# Designing an antibody against an ArsR-type helix-turn-helix protein

The target is a cyanobacterial protein containing an ArsR-type helix-turn-helix domain, a fold common among DNA-binding regulators. The site spans several helices, their adjoining loops and a small patch of β-strands.

Target sequence: MDVLAEYFKVFSEPNRLAVLDALRDGPLNVTAVVEHTGLSQALVSKHLKLLTIAGVVQRRPQGSLVFYEVSDRAVFRLITQAEKLLLATRRQQLDALAASL

Starting antibody Fv: VH: EVQLVESGGGLVQPGGSLRLSCAASGFIFILHNMNWVRQAPGKGLEWVSYINSRLGAAYYADSVKGRFTISRDNAKNSLYLQMNSLRAEDTAVYYCARLVARFPDDDDEDLEDYWGQGTLVTVSS VL: DIVMTQSPLSLPVTPGEPASISCRSSQSLLLFNGYNYLDWYLQKPGQSPQLLIYLASNRDSGVPDRFSGSGSGTDFTLKISRVEAEDVGVYYCMQSRDGRTFGQGTRLEIK

Co-folded model of the target and the binder:
Amino acid sequence: MDVLAEYFKVFSEPNRLAVLDALRDGPLNVTAVVEHTGLSQALVSKHLKLLTIAGVVQRRPQGSLVFYEVSDRAVFRLITQAEKLLLATRRQQLDALAASL
Amino acid sequence: EVQLVESGGGLVQPGGSLRLSCAASGFIFILHNMNWVRQAPGKGLEWVSYINSRLGAAYYADSVKGRFTISRDNAKNSLYLQMNSLRAEDTAVYYCARLVARFPDDDDEDLEDYWGQGTLVTVSS
Amino acid sequence: DIVMTQSPLSLPVTPGEPASISCRSSQSLLLFNGYNYLDWYLQKPGQSPQLLIYLASNRDSGVPDRFSGSGSGTDFTLKISRVEAEDVGVYYCMQSRDGRTFGQGTRLEIK
């Protein structure tokens, strides 16, 4: 089993990426993540659990509430670099298409 | 370089409507959450609305909820604010803003806040 | 909502002298992660706001070290060790713990 491939699978679901992105500004509880993403509480809880199991996010109990925060903010740089690469590739493909016309 | 250019401000009567636009350039617009912030003449700043980049969920200050609608057109790198049922207290300069939380551990890449120059909305009889 | 209160609202200063601006929140801005969710902005005449200090005490890139932020919980201070002519404008504190809320602003003017 390729551990890097399994790690990248964590980011291959658009709703899970949105849940992760909601935590960019700091720790949130489930209700706040629901507000930031517009997803159902059940779906938010599922994705927070999956992100926690993968070690991308950590649970932080605080009194009667459970907050979630990213384990290492470097995850956001990883995603941004992937997005920059995708957009650069898309631009090259569009330029090549235009040149072929 | 990042540029945010607002337009669509003007004079409008109470109860009227106005649509603000913000043209974005110099960054990858579709990857960023976007905000509207306003400033009434001689007054302080007030956050108005926020739109999520990934799912397009929108949030509003209580003062504008139900009257204003934020939207984005990622193909045009544009942010919009539809303002309905305008009131005198909505008179303000409206700023388009890319606001990103800064943390000490972060590298300085795509993490800076950017504000447009603002567009004036005047609601008056 | 978290209410942000600044003092003073008007601050005339002689060039070269220090300045100090106070900001108080109605609720603690300190979270369990150790950060105070309090930023300082400067709006120079005719310009859009610009970030000076984030998370109470961290200078944004390019901000001169004569600017410093301090405080924790509900009481925060922005200090300018020696005011220069270019520092004229309105200073805002802003909380980002729960949504975003700005203080009323402090107008800094050179005498």

Numbering runs sequentially along each chain rather than following an antibody convention. All structures and effects on binding here come from computation, not experiment. Each trial modifies the reference, meaning the best design so far, and is compared with it. Substitutions are carried forward only when their design becomes the reference.

## Trial 1: heavy-chain Y50F + F103V + D107S

Predicted affinity falls. In CDR-H3, valine at 103 still touches target R73 but loses phenylalanine's contact with D25, and S107 gives up a salt bridge to target R77. In CDR-H2, F50 loses a marginal contact with target H36. Heavy-chain D110 also stops pairing with target K84, so several losses could contribute.

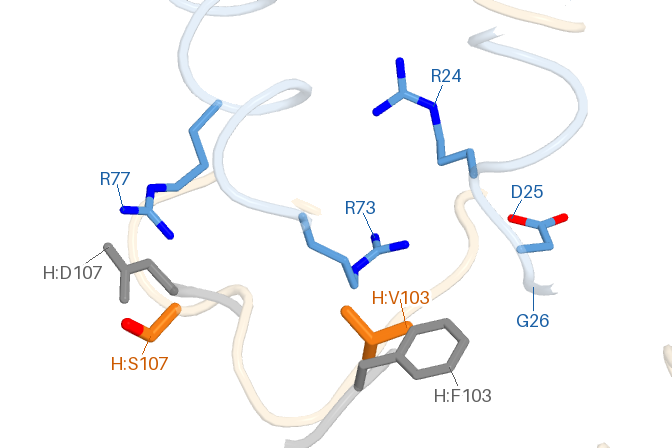
Heavy-chain F103V + D107S near target D25, R73 and R77, with old side chains gray, new ones orange and target residues blue. Only one of the repeated predictions is pictured each time, with dashes for its possible hydrogen bonds; the description keeps to bonds found in a majority of the models.

## Trial 2: heavy-chain L31H + A57H

Predicted affinity is essentially unchanged, and the reference stays. In CDR-H1, H31 keeps leucine's packing against target E83 and adds a hydrogen bond. In CDR-H2, H57 retains contact with target T37, reaches G38 and bonds to the E35 backbone. New hydrogen bonds need not pay, perhaps because polar groups must shed water to form them.

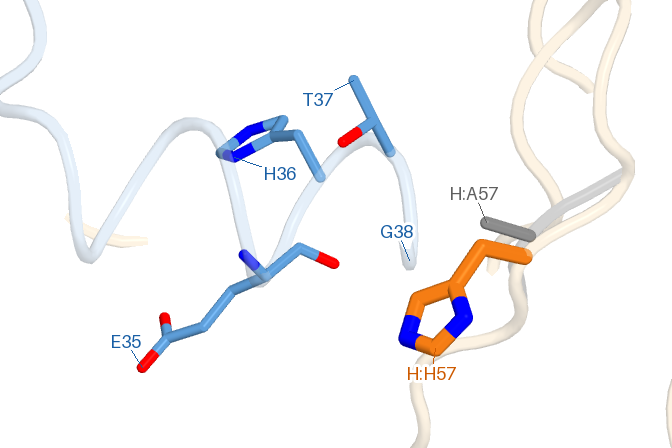
Heavy-chain A57H beside target E35, H36, T37 and G38.

## Trial 3: heavy-chain R54V + F103Y

Here predicted affinity falls, and the complex cannot be modelled reliably. In the reference, R54 of CDR-H2 lies against target L17, A18 and D21 and forms a salt bridge with E83. Valine lacks that reach and charge, while Y103 adds a hydroxyl to the ring that meets target D25 and R73. Their actual contacts remain uncertain.

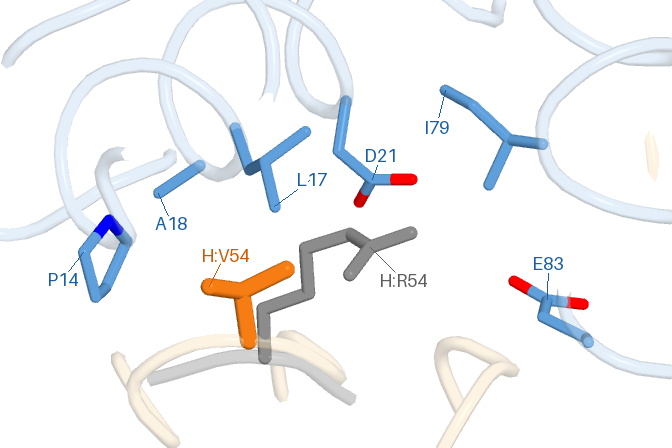
Heavy-chain R54V near target L17, A18, D21 and E83.

## Trial 4: heavy-chain R54N + light-chain L31A

Predicted affinity falls sharply, again without a trustworthy binding arrangement. Asparagine removes the charge at heavy-chain 54, and alanine shortens the CDR-L1 leucine that rested on target P27. Either could matter.

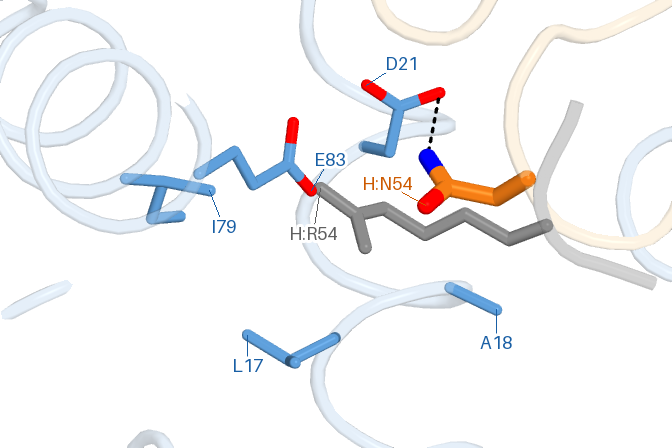
Heavy-chain R54N near target L17, A18, D21 and E83.

## Trial 5: heavy-chain V100Y + L111Y + light-chain S96R

Predicted affinity rises, and this design becomes the reference. None of the replaced CDR-H3 or CDR-L3 residues had a steady target contact. Now heavy-chain Y111 grazes target R24, F76 and R77, light-chain R96 brushes D25, and heavy-chain Y100 still makes no stable contact. Heavy-chain E109 loses its salt bridge to target K84. These faint contacts do not readily explain the gain.

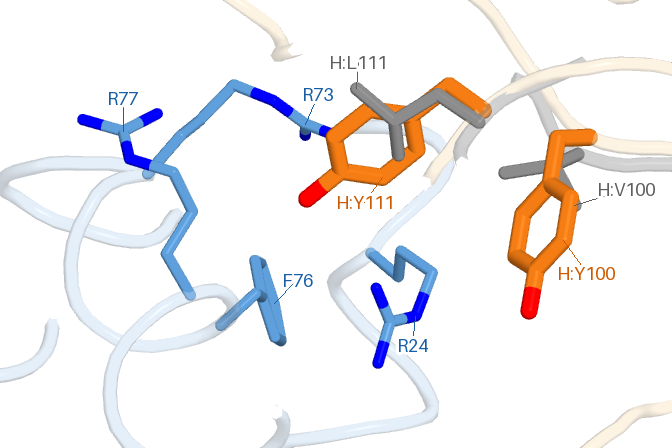
Heavy-chain L111Y + V100Y near target R24, R73, F76 and R77.

## Trial 6: heavy-chain R54I + Y111N

This pair lowers predicted affinity. I54 preserves packing on target L17 and A18 but loses D21 and the E83 salt bridge, while N111 loses tyrosine's light contacts. New interactions elsewhere, including a hydrogen bond from heavy-chain N33 to target D21, apparently do not compensate.

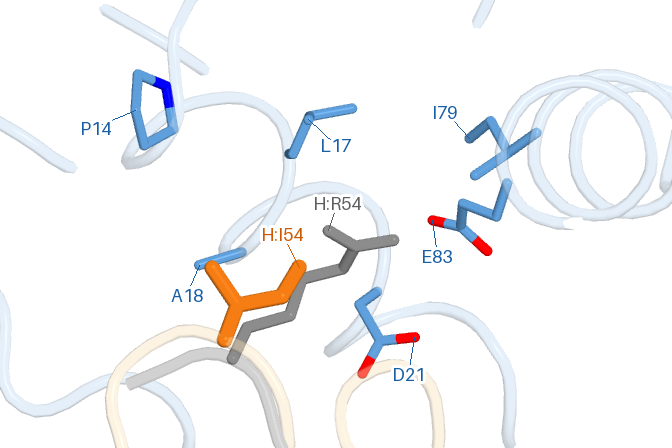
Heavy-chain R54I beside target L17, A18, D21 and E83.

## Trial 7: heavy-chain L31N + R54F

The fall in predicted affinity is large. F54 covers target L17, A18 and D21 as arginine did, but cannot pair with E83. N31 only skims target E83, whereas leucine packed against both E83 and L87. Both substitutions thus weaken contact with the same helix.

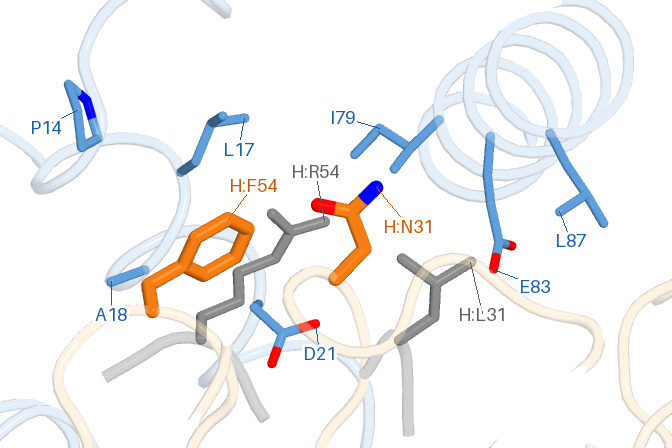
Heavy-chain R54F + L31N near target L17, A18, D21, E83 and L87.

## Trial 8: heavy-chain Y100S + D110L + light-chain R100Y

Predicted affinity falls. Heavy-chain L110 trades the salt bridge with target K84 for packing on T80, plausibly a poor exchange. The other positions show little difference: heavy-chain 100 has no steady contact, and light-chain 100 in CDR-L3 only brushes target D25 with either side chain.

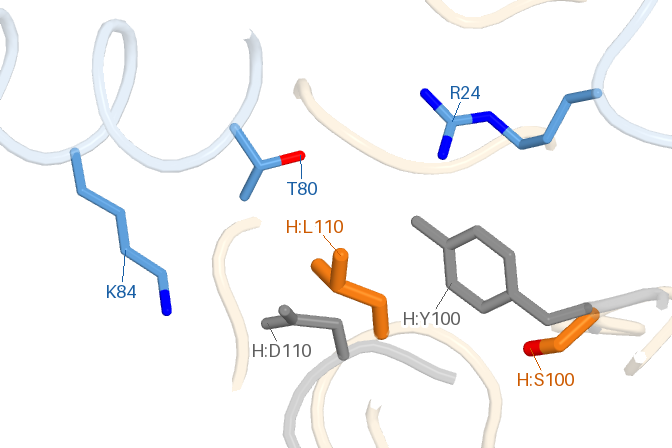
Heavy-chain D110L + Y100S near target R24, T80 and K84.

## Trial 9: heavy-chain S53R + light-chain L30Q

With these substitutions predicted affinity rises, and both enter the reference. The CDR-H2 serine had no stable contact, but arginine reaches target D21 and E83 and forms salt bridges with them. Position 30 of CDR-L1 has no steady contact before or after. The new charge pairing is the likelier cause, although it is not tested alone.

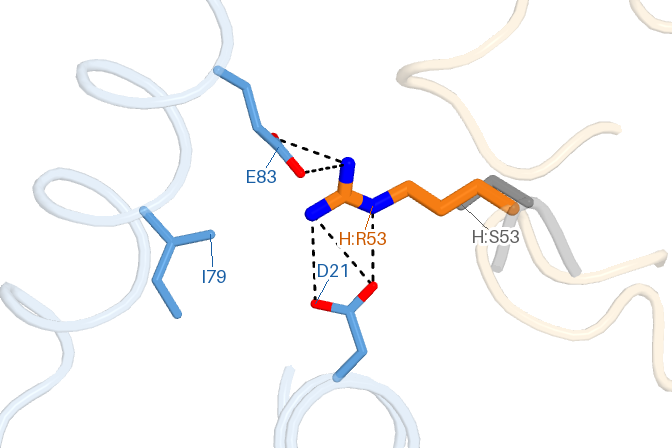
Heavy-chain S53R beside target D21, I79 and E83.

## Trial 10: heavy-chain Y100R + D110N

Predicted affinity goes down. Tyrosine at 100 lightly touched target R24, and arginine puts a like charge beside it. N110 resembles aspartate in shape but is neutral and loses the salt bridge to target K84. Both changes appear electrostatically unfavorable.

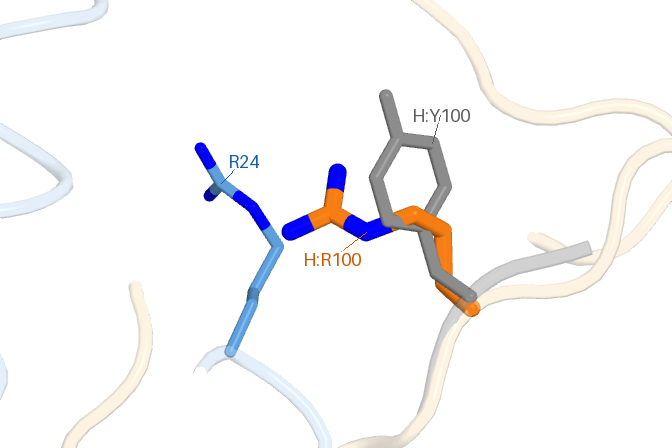
Heavy-chain Y100R beside target R24.

## Trial 11: heavy-chain N52T + L55S + D110Q

Together these lower predicted affinity. In CDR-H2, T52 packs on target H36 instead of bonding to its backbone, and S55 exchanges leucine's packing on A18 and L39 for a hydrogen bond to the T37 backbone. Q110 bonds to target T80 instead of pairing with K84. The new polar contacts seem not to repay the lost hydrophobic cover and charge pairing.

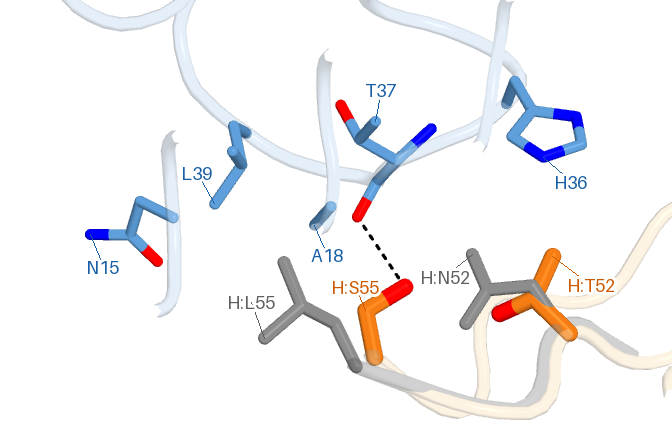
Heavy-chain L55S + N52T near target A18, H36, T37 and L39.

## Trial 12: heavy-chain F103H + D106N

Predicted affinity falls. H103 keeps contact with target R73 but not D25. D106 formed salt bridges with target R24 and R73, whereas neutral N106 merely grazes R73 and R77. This basic patch probably prefers an acidic partner.

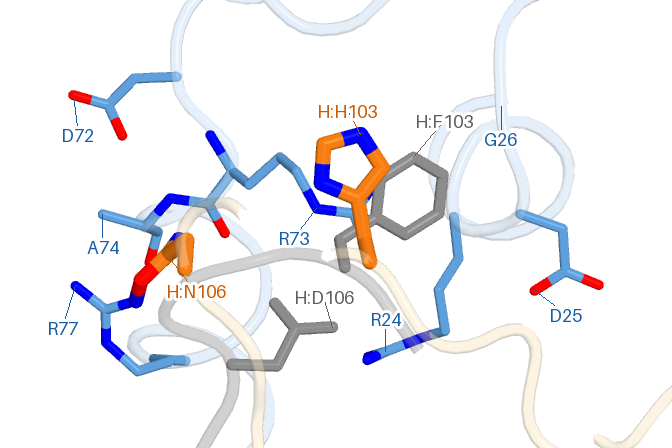
Heavy-chain D106N + F103H near target R24, D25, R73 and R77.

## Trial 13: heavy-chain A101G + light-chain G99R

Predicted affinity rises, making this the reference. Heavy-chain G101 keeps the backbone hydrogen bond to target R24 and replaces alanine's packing on D25 with another, perhaps because glycine lets CDR-H3 settle closer. Nearby, heavy-chain F103 gains contact with target G26, and heavy-chain D105 pairs with R73. In CDR-L3, R99 forms a salt bridge with target E35 where glycine had no steady contact. Either substitution, or both, may be responsible.

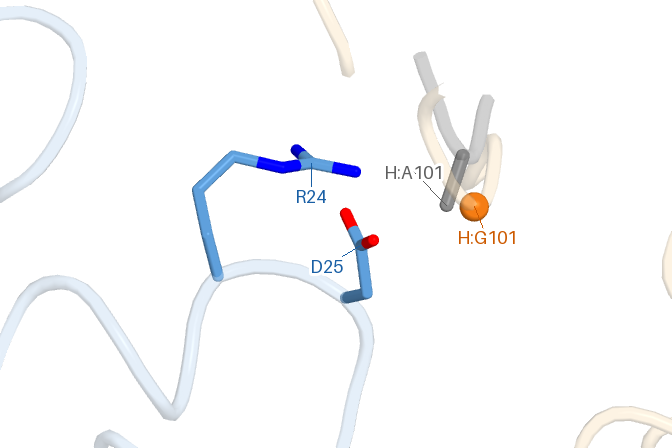
Heavy-chain A101G beside target R24 and D25.

## Trial 14: heavy-chain R54Y + F103Y + Y111D

The result is a fall in predicted affinity. Y54 retains arginine's packing but offers target E83 a hydrogen bond in place of a salt bridge. Y103 preserves phenylalanine's contacts, while D111 loses the packing on target R24. Heavy-chain G101 and D105 also let go of target R24 and R73, respectively, so the cost may extend across CDR-H3.

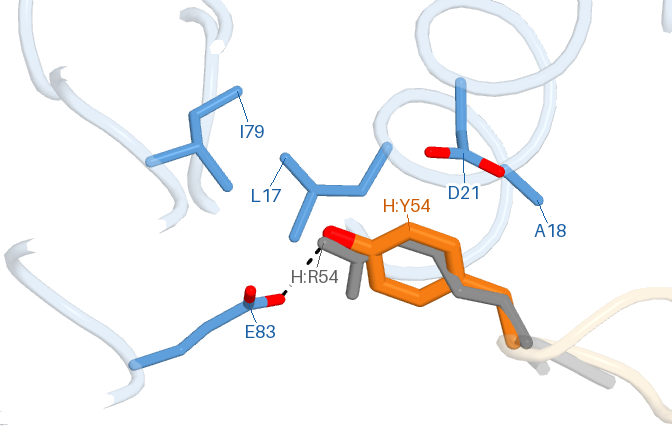
Heavy-chain R54Y beside target L17, A18, D21 and E83.

## Trial 15: heavy-chain R53F + Y100G + D106E

Predicted affinity falls steeply. F53 touches target D21 but forfeits the salt bridges to D21 and E83, and G100 loses most of tyrosine's contact with R24. E106 keeps aspartate's salt bridges to target R24 and R73, making the other substitutions stronger suspects.

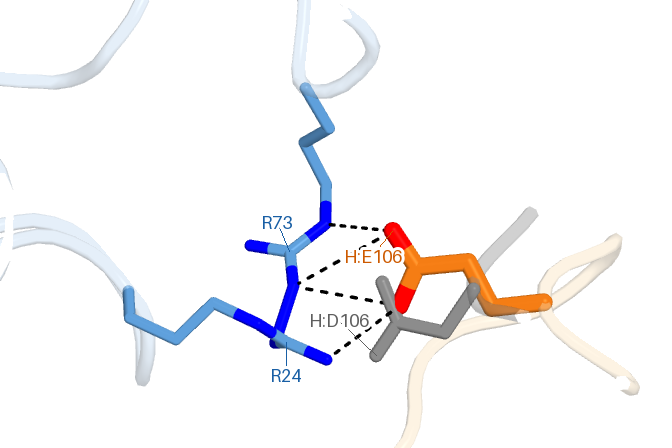
Heavy-chain D106E beside target R24 and R73.

## Trial 16: heavy-chain F103Y + D110Y + light-chain N33R

Predicted affinity declines. Heavy-chain Y103 holds target D25 and R73 but loses G26, and heavy-chain Y110 rests on T80 instead of pairing with K84. In CDR-L1, R33 loses asparagine's faint contacts with target P27 and E69. As in trial 8, packing on T80 appears not to replace the salt bridge.

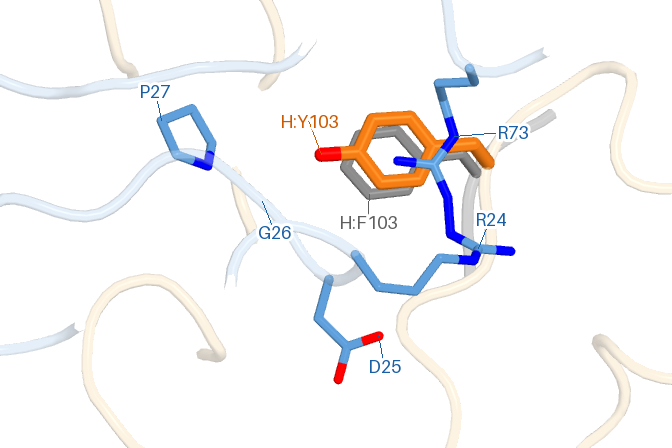
Heavy-chain F103Y near target D25, G26 and R73.

## Trial 17: heavy-chain L31W + R53E + Y111I

A large fall in predicted affinity follows. E53 places a negative charge beside target D21 and E83, likely turning attraction into repulsion. W31 keeps target E83 but loses L87, and I111 no longer packs on R24. The charge reversal is the clearest liability, though not the only one.

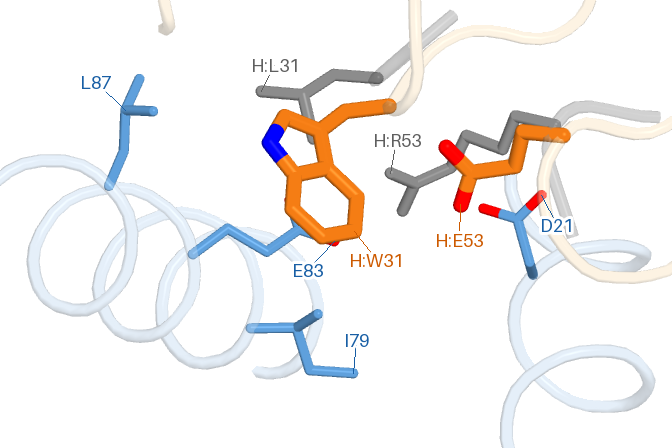
Heavy-chain R53E + L31W near target D21, E83 and L87.

## Trial 18: heavy-chain R102N + F103I

Predicted affinity falls. N102 loses only a slight CDR-H3 contact with target R24, but I103 keeps R73 while losing D25 and G26. Heavy-chain G101 and D105 lose interactions too. As with valine earlier, a branched side chain seems unable to span the surface that phenylalanine covers.

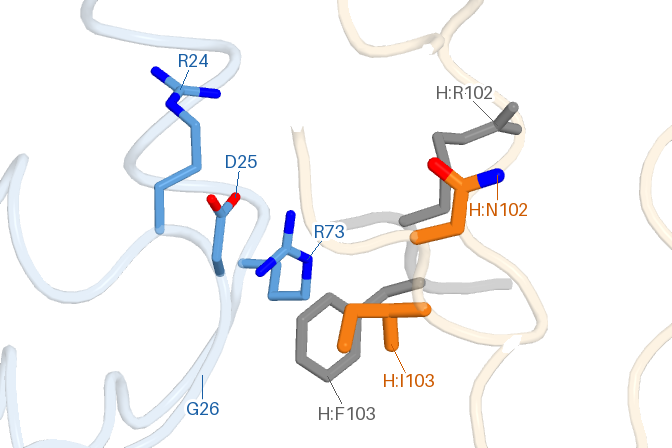
Heavy-chain F103I + R102N near target R24, D25, G26 and R73.

## What the target wants from a binder

The best design comes from trial 13. It carries heavy-chain S53R + V100Y + A101G + L111Y and light-chain L30Q + S96R + G99R. Its predicted affinity is far above the starting design's, and its interface is modelled with confidence.

Final sequence: VH: EVQLVESGGGLVQPGGSLRLSCAASGFIFILHNMNWVRQAPGKGLEWVSYINRRLGAAYYADSVKGRFTISRDNAKNSLYLQMNSLRAEDTAVYYCARLYGRFPDDDDEDYEDYWGQGTLVTVSS VL: DIVMTQSPLSLPVTPGEPASISCRSSQSLQLFNGYNYLDWYLQKPGQSPQLLIYLASNRDSGVPDRFSGSGSGTDFTLKISRVEAEDVGVYYCMQRRDRRTFGQGTRLEIK

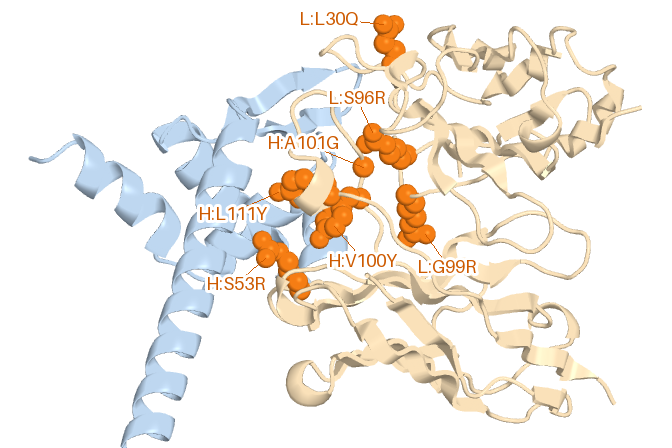
The whole final complex, with the target pale blue, the binder pale orange and side chains that differ from the start as orange spheres.

The predictions favor matching charges patch by patch. Target D21 and E83 suit arginines at heavy-chain 53 and 54, while target D25 and E35 are met by light-chain R96, R100 and R99. Target R24 and R73 suit the acidic heavy-chain D105 and D106, and target K84 suits heavy-chain D110.

Packing surrounds these pairs. The models favor heavy-chain leucines at 31 and 55 against target L87 and A18/L39, tyrosines at 100 and 111 against R24, and phenylalanine at 103 across D25, G26 and R73. Glycine at heavy-chain 101 accommodates backbone bonding to the target, and light-chain L31 and F32 cover target P27 and F67.

The predictions argue against placing like charges together, trading salt bridges for neutral contacts, or shrinking these packing residues. Because the substitutions come in groups, each single-position preference remains an inference.